User: The target is LYR motif-containing protein 4 from flowering plants. Its site is a helical surface with hydrophobic L11, F14, L18, I38 and F41 among basic residues such as K7, R15, R22, K34, R42 and R45.

Target sequence: MASTPSKSQILSLFRSLLRTARDFSDYNIREYTKRRTIDGFRHNRHVSDPSSIAAAYSDAESQLQIARRQVIVYSLYVPKLKSVMEIKHA

Starting minibinder, with two helices: KEEEIERVKELRAKNDLKFLRKLEEAERFAKETGDDEATDEALEIIFEGYDEKEEIIDEEMDEVL

Predicted complex (target, then binder):
Amino acid sequence: MASTPSKSQILSLFRSLLRTARDFSDYNIREYTKRRTIDGFRHNRHVSDPSSIAAAYSDAESQLQIARRQVIVYSLYVPKLKSVMEIKHA
Amino acid sequence: KEEEIERVKELRAKNDLKFLRKLEEAERFAKETGDDEATDEALEIIFEGYDEKEEIIDEEMDEVL
Repeated sequence: MASTPSKSQILSLFRSLLRTARDFSDYNIREYTKRRTIDGFRHNRHVSDPSSIAAAYSDAESQLQIARRQVIVYSLYVPKLKSVMEIKHA
Repeated sequence: KEEEIERVKELRAKNDLKFLRKLEEAERFAKETGDDEATDEALEIIFEGYDEKEEIIDEEMDEVL
């Protein structure tokens, strides 16, 4: 049973969340998402109960899937807005 | 003014990349050695360095804004 993730698995997921946060084209969204990810990781470092650790890991996996979809959605809109701003200034 | 804001944002992006690279090293160390205590010690150092740079960058952003 994979009830307690290894340290390397936790770090891999954390890195994946951070990489996903960087993929947002909007600076404020990148920083907000990054901060939430880091705060969650720091909080989970205080959790010692194995079932609670496994639950936090599973929740973070779900958050990764959601974040990746949000990045795609924002990338479809934000690049268009940026191009319009550049053309308008010129 | 706007160029200075973008410069500070680039500093933050660089710090984020450095953080990710150090985390990758810590992940590899954890996988290769299985030494969770040493990994946690490395993470403390990595976070301390990251936080210190973020504070400097935050101060620079405040000056530009």

What are the answers based on?

Reply: Every structure and every effect on binding is a computational prediction, with nothing measured. Each design is compared with the template, the best sequence so far.

User: Is K9H+K31L+F47Y+E54Q predicted to bind better or worse than the starting template?

Reply: Far worse, with no reliable pose. In the template, binder K9 rests on target Y27, K31 grazes target S8, F47 lies against target F14, F41 and R42, and E54 pairs with target K34. A hydroxyl near that aromatic patch or the loss of the salt bridge could be costly, but the mutations cannot be judged separately.

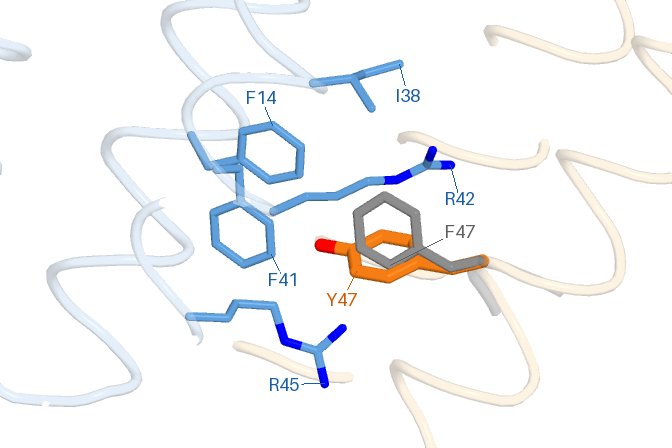
F47Y overlaid on the template's pose near target F14, F41 and R42, with the old side chain gray, the new one orange and target residues blue. Throughout, dashed lines are the polar contacts of just the one model drawn; some don't hold up in repeat predictions, and the text doesn't count them.

User: Will R12T+F19M+E27Q+K31R let the modelled binder engage the target more strongly?

Reply: No, it is predicted to engage far less strongly, and its placement is uncertain. Binder R12 normally hydrogen-bonds to target Y27 and pairs with target E31, F19 sits against target F14, L18 and I38, and E27 pairs with target R15. The design removes complementary charges and an aromatic ring together, so the cause is unclear. K31R keeps the charge at a marginal contact.

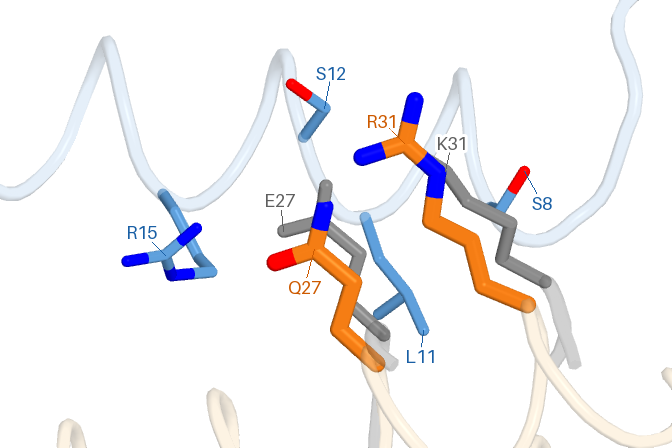
E27Q and K31R overlaid on the template's pose near target S8, L11, S12 and R15.

User: Does Y50K strengthen predicted binding?

Reply: No, predicted binding gets much weaker, and no convincing complex forms. Binder Y50, on the second helix, hydrogen-bonds to target K34 and leans on target I38. Lysine probably fails in both roles, offering no ring to cover the isoleucine and bringing positive charge toward another lysine.

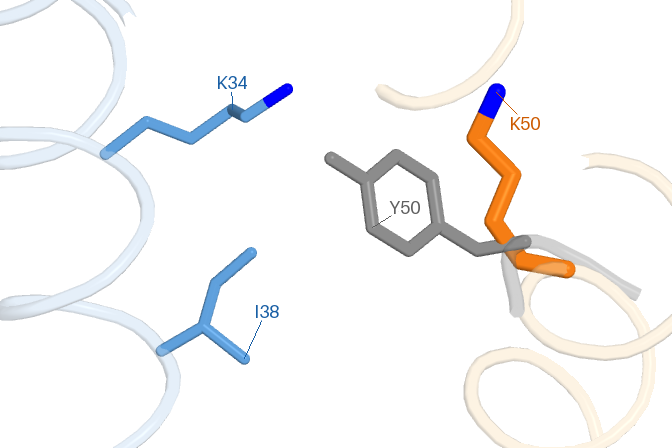
Y50K overlaid on the template's pose beside target K34 and I38.

User: How does K9H+L20K+L23Y+A26L alter the computed interaction?

Reply: The computed interaction is greatly diminished, leaving no dependable pose. Binder L20 lies across target R15, L18 and R19, and L23 meets target F14 and R15. Lysine among arginines may be repelled, while tyrosine at 23 and leucine at 26, where alanine just brushes target L11, may crowd the interface. K9H also changes the contact with target Y27, so no single mutation can be blamed.

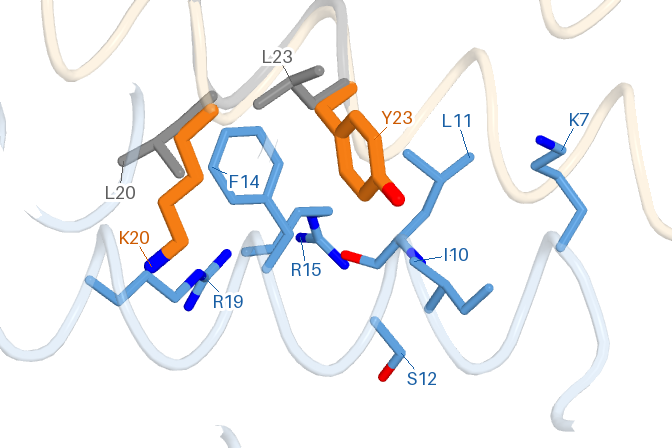
L23Y and L20K overlaid on the template's pose near target L11, F14, R15 and R19.

User: Is L23G+D40A+E44R+E54K likely to strengthen binding?

Reply: No, it is predicted to weaken binding greatly, with no trustworthy placement. Binder D40, E44 and E54 form salt bridges with target K7, R45 and K34, respectively. Removing or reversing those charges plausibly suits this basic surface poorly. Glycine also strips away binder L23's hydrophobic side chain and tends to destabilize helices, though the contributions cannot be separated.

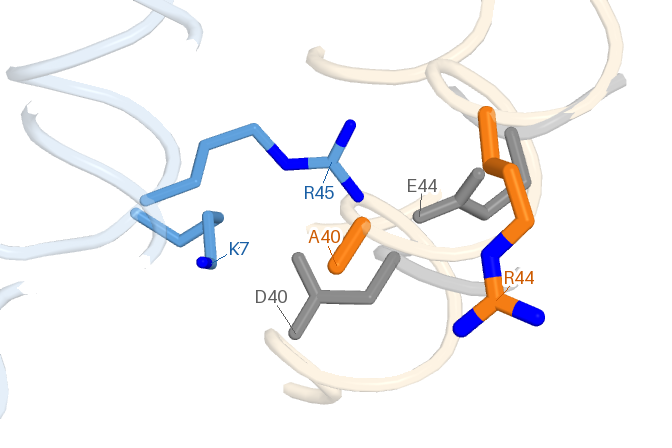
E44R and D40A overlaid on the template's pose near target K7 and R45.

User: Does F19M alone leave predicted binding better or worse than the template's?

Reply: Far worse, without a settled pose. Binder F19 nestles among target F14, L18 and I38. Methionine is also hydrophobic, so the result suggests that this patch needs the broad, rigid ring. This mutation could by itself account for the earlier outcome of R12T+F19M+E27Q+K31R, although that does not clear the other mutations.

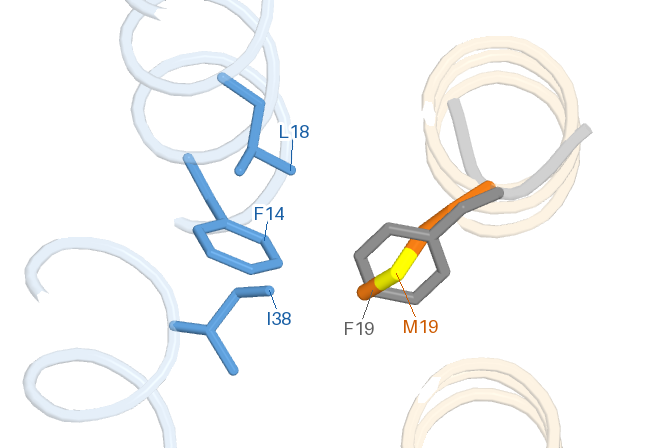
F19M overlaid on the template's pose among target F14, L18 and I38.

User: Will K31G make the modelled binder engage more strongly?

Reply: No, far less strongly in the prediction, which finds no reliable pose. Binder K31 only skims target S8, so contacts do not explain such a large drop. Glycine may loosen this part of the first helix.

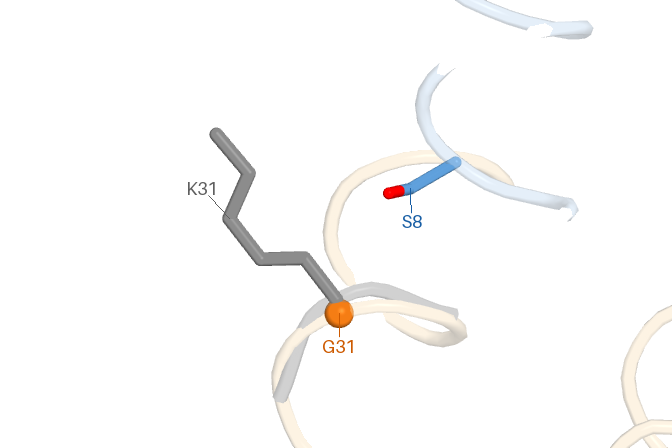
K31G overlaid on the template's pose near target S8.

User: Does E24L strengthen the computed binding?

Reply: No, computed binding gets much weaker, and the binder has no clear placement. Binder E24 lies against target R15 and forms a salt bridge with it. Leucine could still touch the arginine's aliphatic stem but cannot balance its charge, which probably matters here.

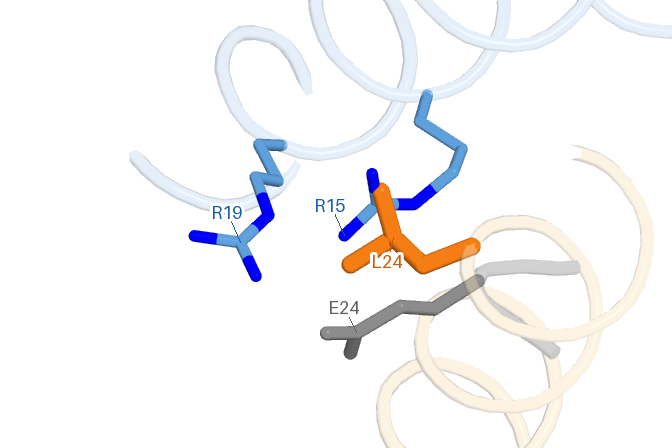
E24L overlaid on the template's pose near target R15 and R19.

User: How does A13L+K18E+E44D+D62A alter the predicted interaction?

Reply: The predicted interaction is enhanced, and this design becomes the template. Binder A13's backbone hydrogen bond to target R22 gives way to packing by L13, while the shorter D44 keeps the salt bridge with target R45. Binder positions 18 and 62 have no consistent target contact before or after.

Elsewhere, binder D16 gains a salt bridge with target R22, and D40 gains a backbone hydrogen bond with target R45, although binder R12 now lies near the like-charged target R35. A better fit around R22 and R45 may explain the gain, but no mutation can be credited individually.

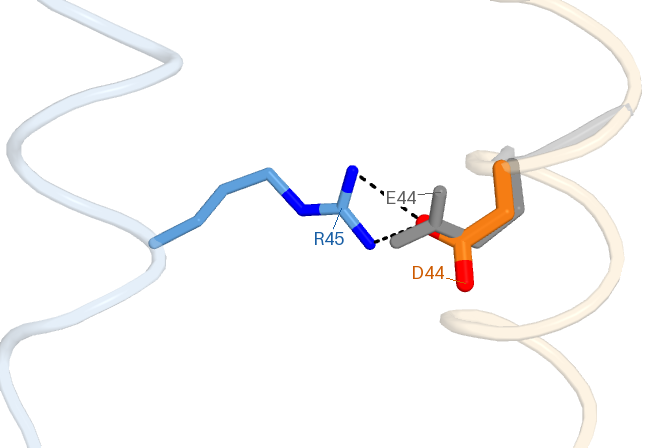
E44D beside target R45.

User: Is F47W likely to strengthen binding?

Reply: No, it is predicted to weaken binding greatly. Tryptophan keeps binder F47's contacts with target F14, F41 and R42 and also reaches target I38. However, binder F19 loses I38, and binder D40's salt bridge and L43's packing with target R45 both disappear. The larger ring seems to gain its contact at its neighbours' expense.

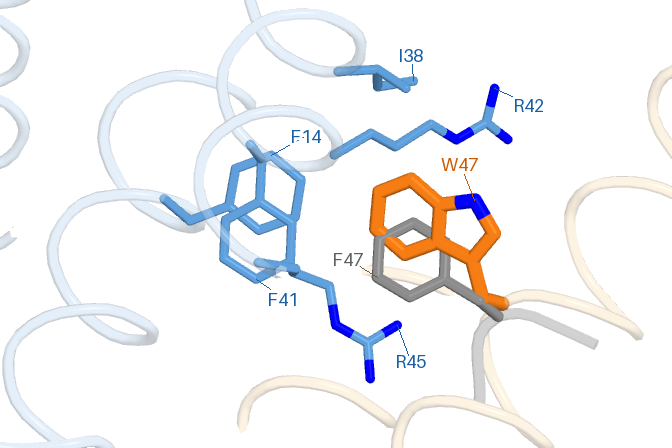
F47W among target F14, I38, F41, R42 and R45.

User: Is M61N predicted to bind better or worse than the template?

Reply: Worse. Binder M61, late in the second helix, lightly touches target Y27, whereas asparagine makes no lasting contact. Binder R12 also loses its packing and salt bridge with target E31, though it no longer lies near the like-charged target K34. Methionine may help hold this end of the interface in position.

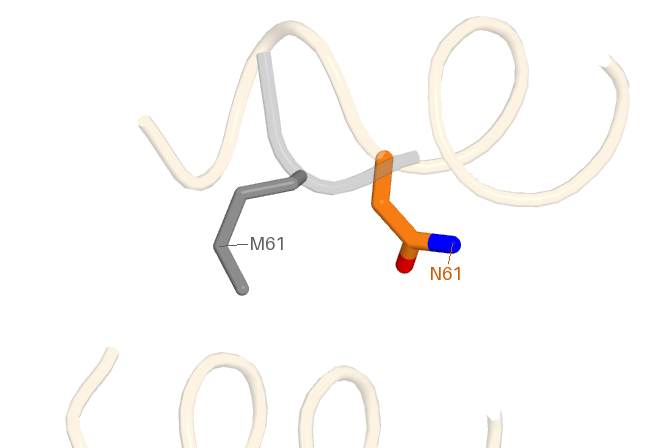
M61N with the old binder overlaid on the new pose, and no target residue close enough to be drawn.

User: Will L23V let the modelled binder engage more strongly?

Reply: No, less strongly, according to the prediction. Binder L23 reaches target F14 and R15, but valine keeps only F14. Binder E24 also loses its salt bridge with R15, and a new hydrogen bond from binder E27 to target S12 apparently does not compensate. Leucine's extra length may help position the arginine.

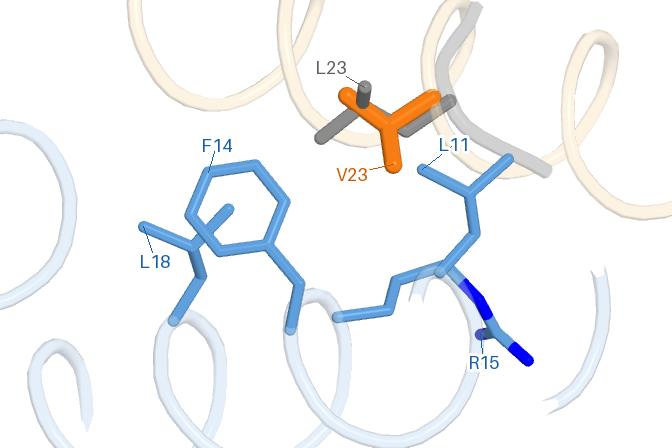
L23V near target L11, F14, R15 and L18.

User: Does L65Q strengthen predicted binding?

Reply: Yes, it strengthens predicted binding, and the mutation joins the template. Position 65 is the binder's final residue, in a loop, and neither side chain holds a contact with the target. A polar residue may suit an exposed tail, but the contacts do not explain the gain.

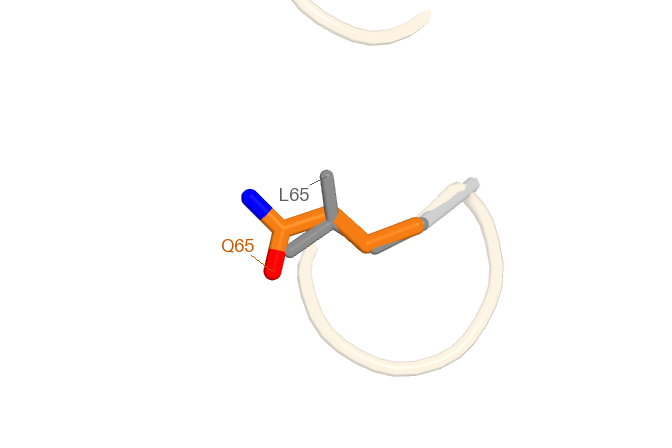
L65Q, with no target residue close enough to be drawn.

User: How does K9Y+F19Y+D40E+D51E alter the computed interaction?

Reply: The computed interaction is greatly diminished, with no credible pose. Binder D40 pairs with target K7 and R45, and D51 with target R42; glutamate preserves their charge but changes their reach. F19Y brings a hydroxyl toward the hydrophobic target F14, L18 and I38, and K9Y adds a ring beside target Y27. The sensitivity of binder position 19 makes F19Y a suspect, but it is not tested alone.

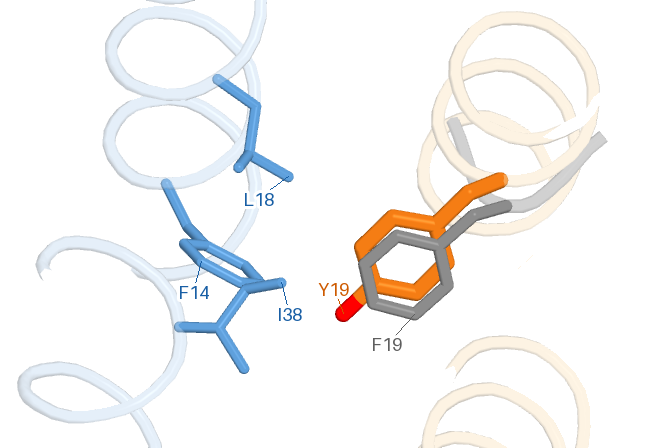
F19Y near target F14, L18 and I38.

User: Is D16N likely to strengthen binding?

Reply: No, it is predicted to be about neutral, so the template keeps D16. That aspartate forms salt bridges with target R22 and K34 but sits near the like-charged target E31. Asparagine instead hydrogen-bonds to E31 and K34, while binder L13 loses touch with target R22 and binder M61 with target Y27. Relieved repulsion and new hydrogen bonds may offset those losses.

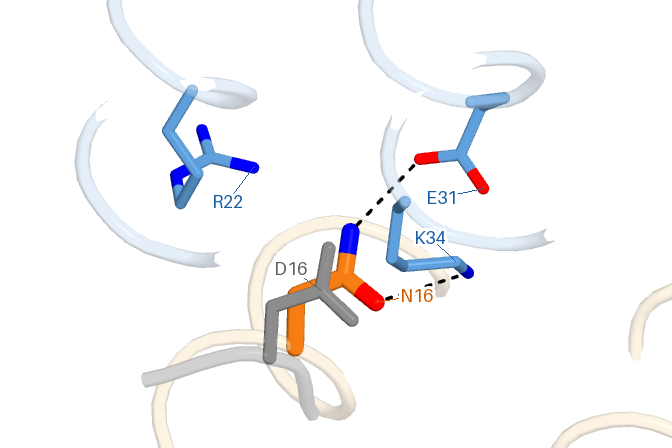
D16N near target R22, E31 and K34.

User: Does K9I leave predicted binding better or worse than the template's?

Reply: Neither; predicted binding looks about equal, and the template keeps K9. Lysine and isoleucine both rest against target Y27, suggesting that this contact relies on the side chain's carbon atoms more than its charge.

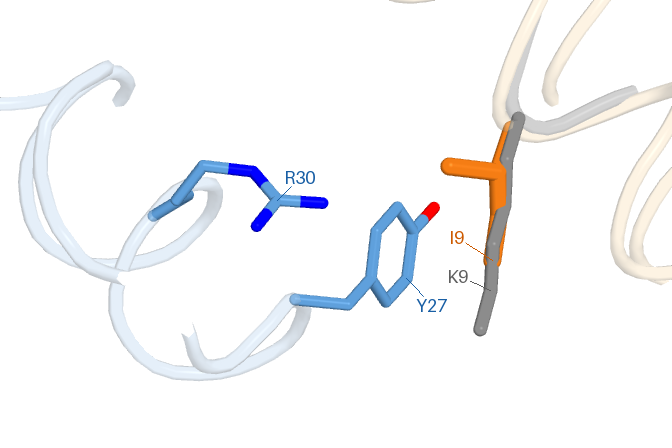
K9I near target Y27 and R30.

User: Which design is best overall?

Reply: The one carrying A13L+K18E+E44D+D62A+L65Q. It is predicted to bind far better than the start, with a confidently modelled interface.

Final sequence: KEEEIERVKELRLKNDLEFLRKLEEAERFAKETGDDEATDEALDIIFEGYDEKEEIIDEEMAEVQ

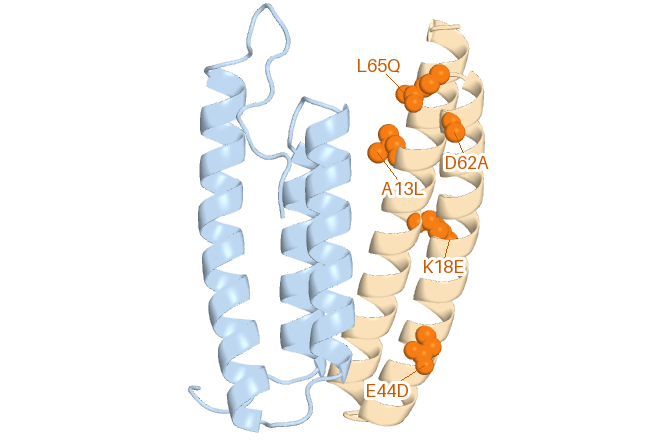
The final complex, with the target pale blue, the binder pale orange and side chains that differ from the start as orange spheres.

User: What does this target want from a binder?

Reply: The predictions favor a closely fitted hydrophobic centre. Binder F19 and F47 flank target F14, leucines at 20, 23 and 43 cover the surface around target L11, R15 and L18, and binder Y50 combines packing against target I38 with a hydrogen bond to target K34.

Around that centre, they favor acidic partners for the target's basic residues: binder E24 and E27 for R15, D40 for K7 and R45, D44 for R45, D51 for R42, and E54 for K34. Of these, only E24 has its charge tested alone. At the edge, binder L13 meets target R22, R12 pairs with target E31, and M61 touches target Y27. Binder position 9 tolerates isoleucine, 16 tolerates asparagine, and 65 does better with glutamine than leucine.

The predictions argue against changing the size or shape of the central side chains, as in F19M, L23V and F47W, even when they stay hydrophobic. They also disfavor removing the charge at binder position 24, or placing lysine at 50, glycine at 31 or asparagine at 61.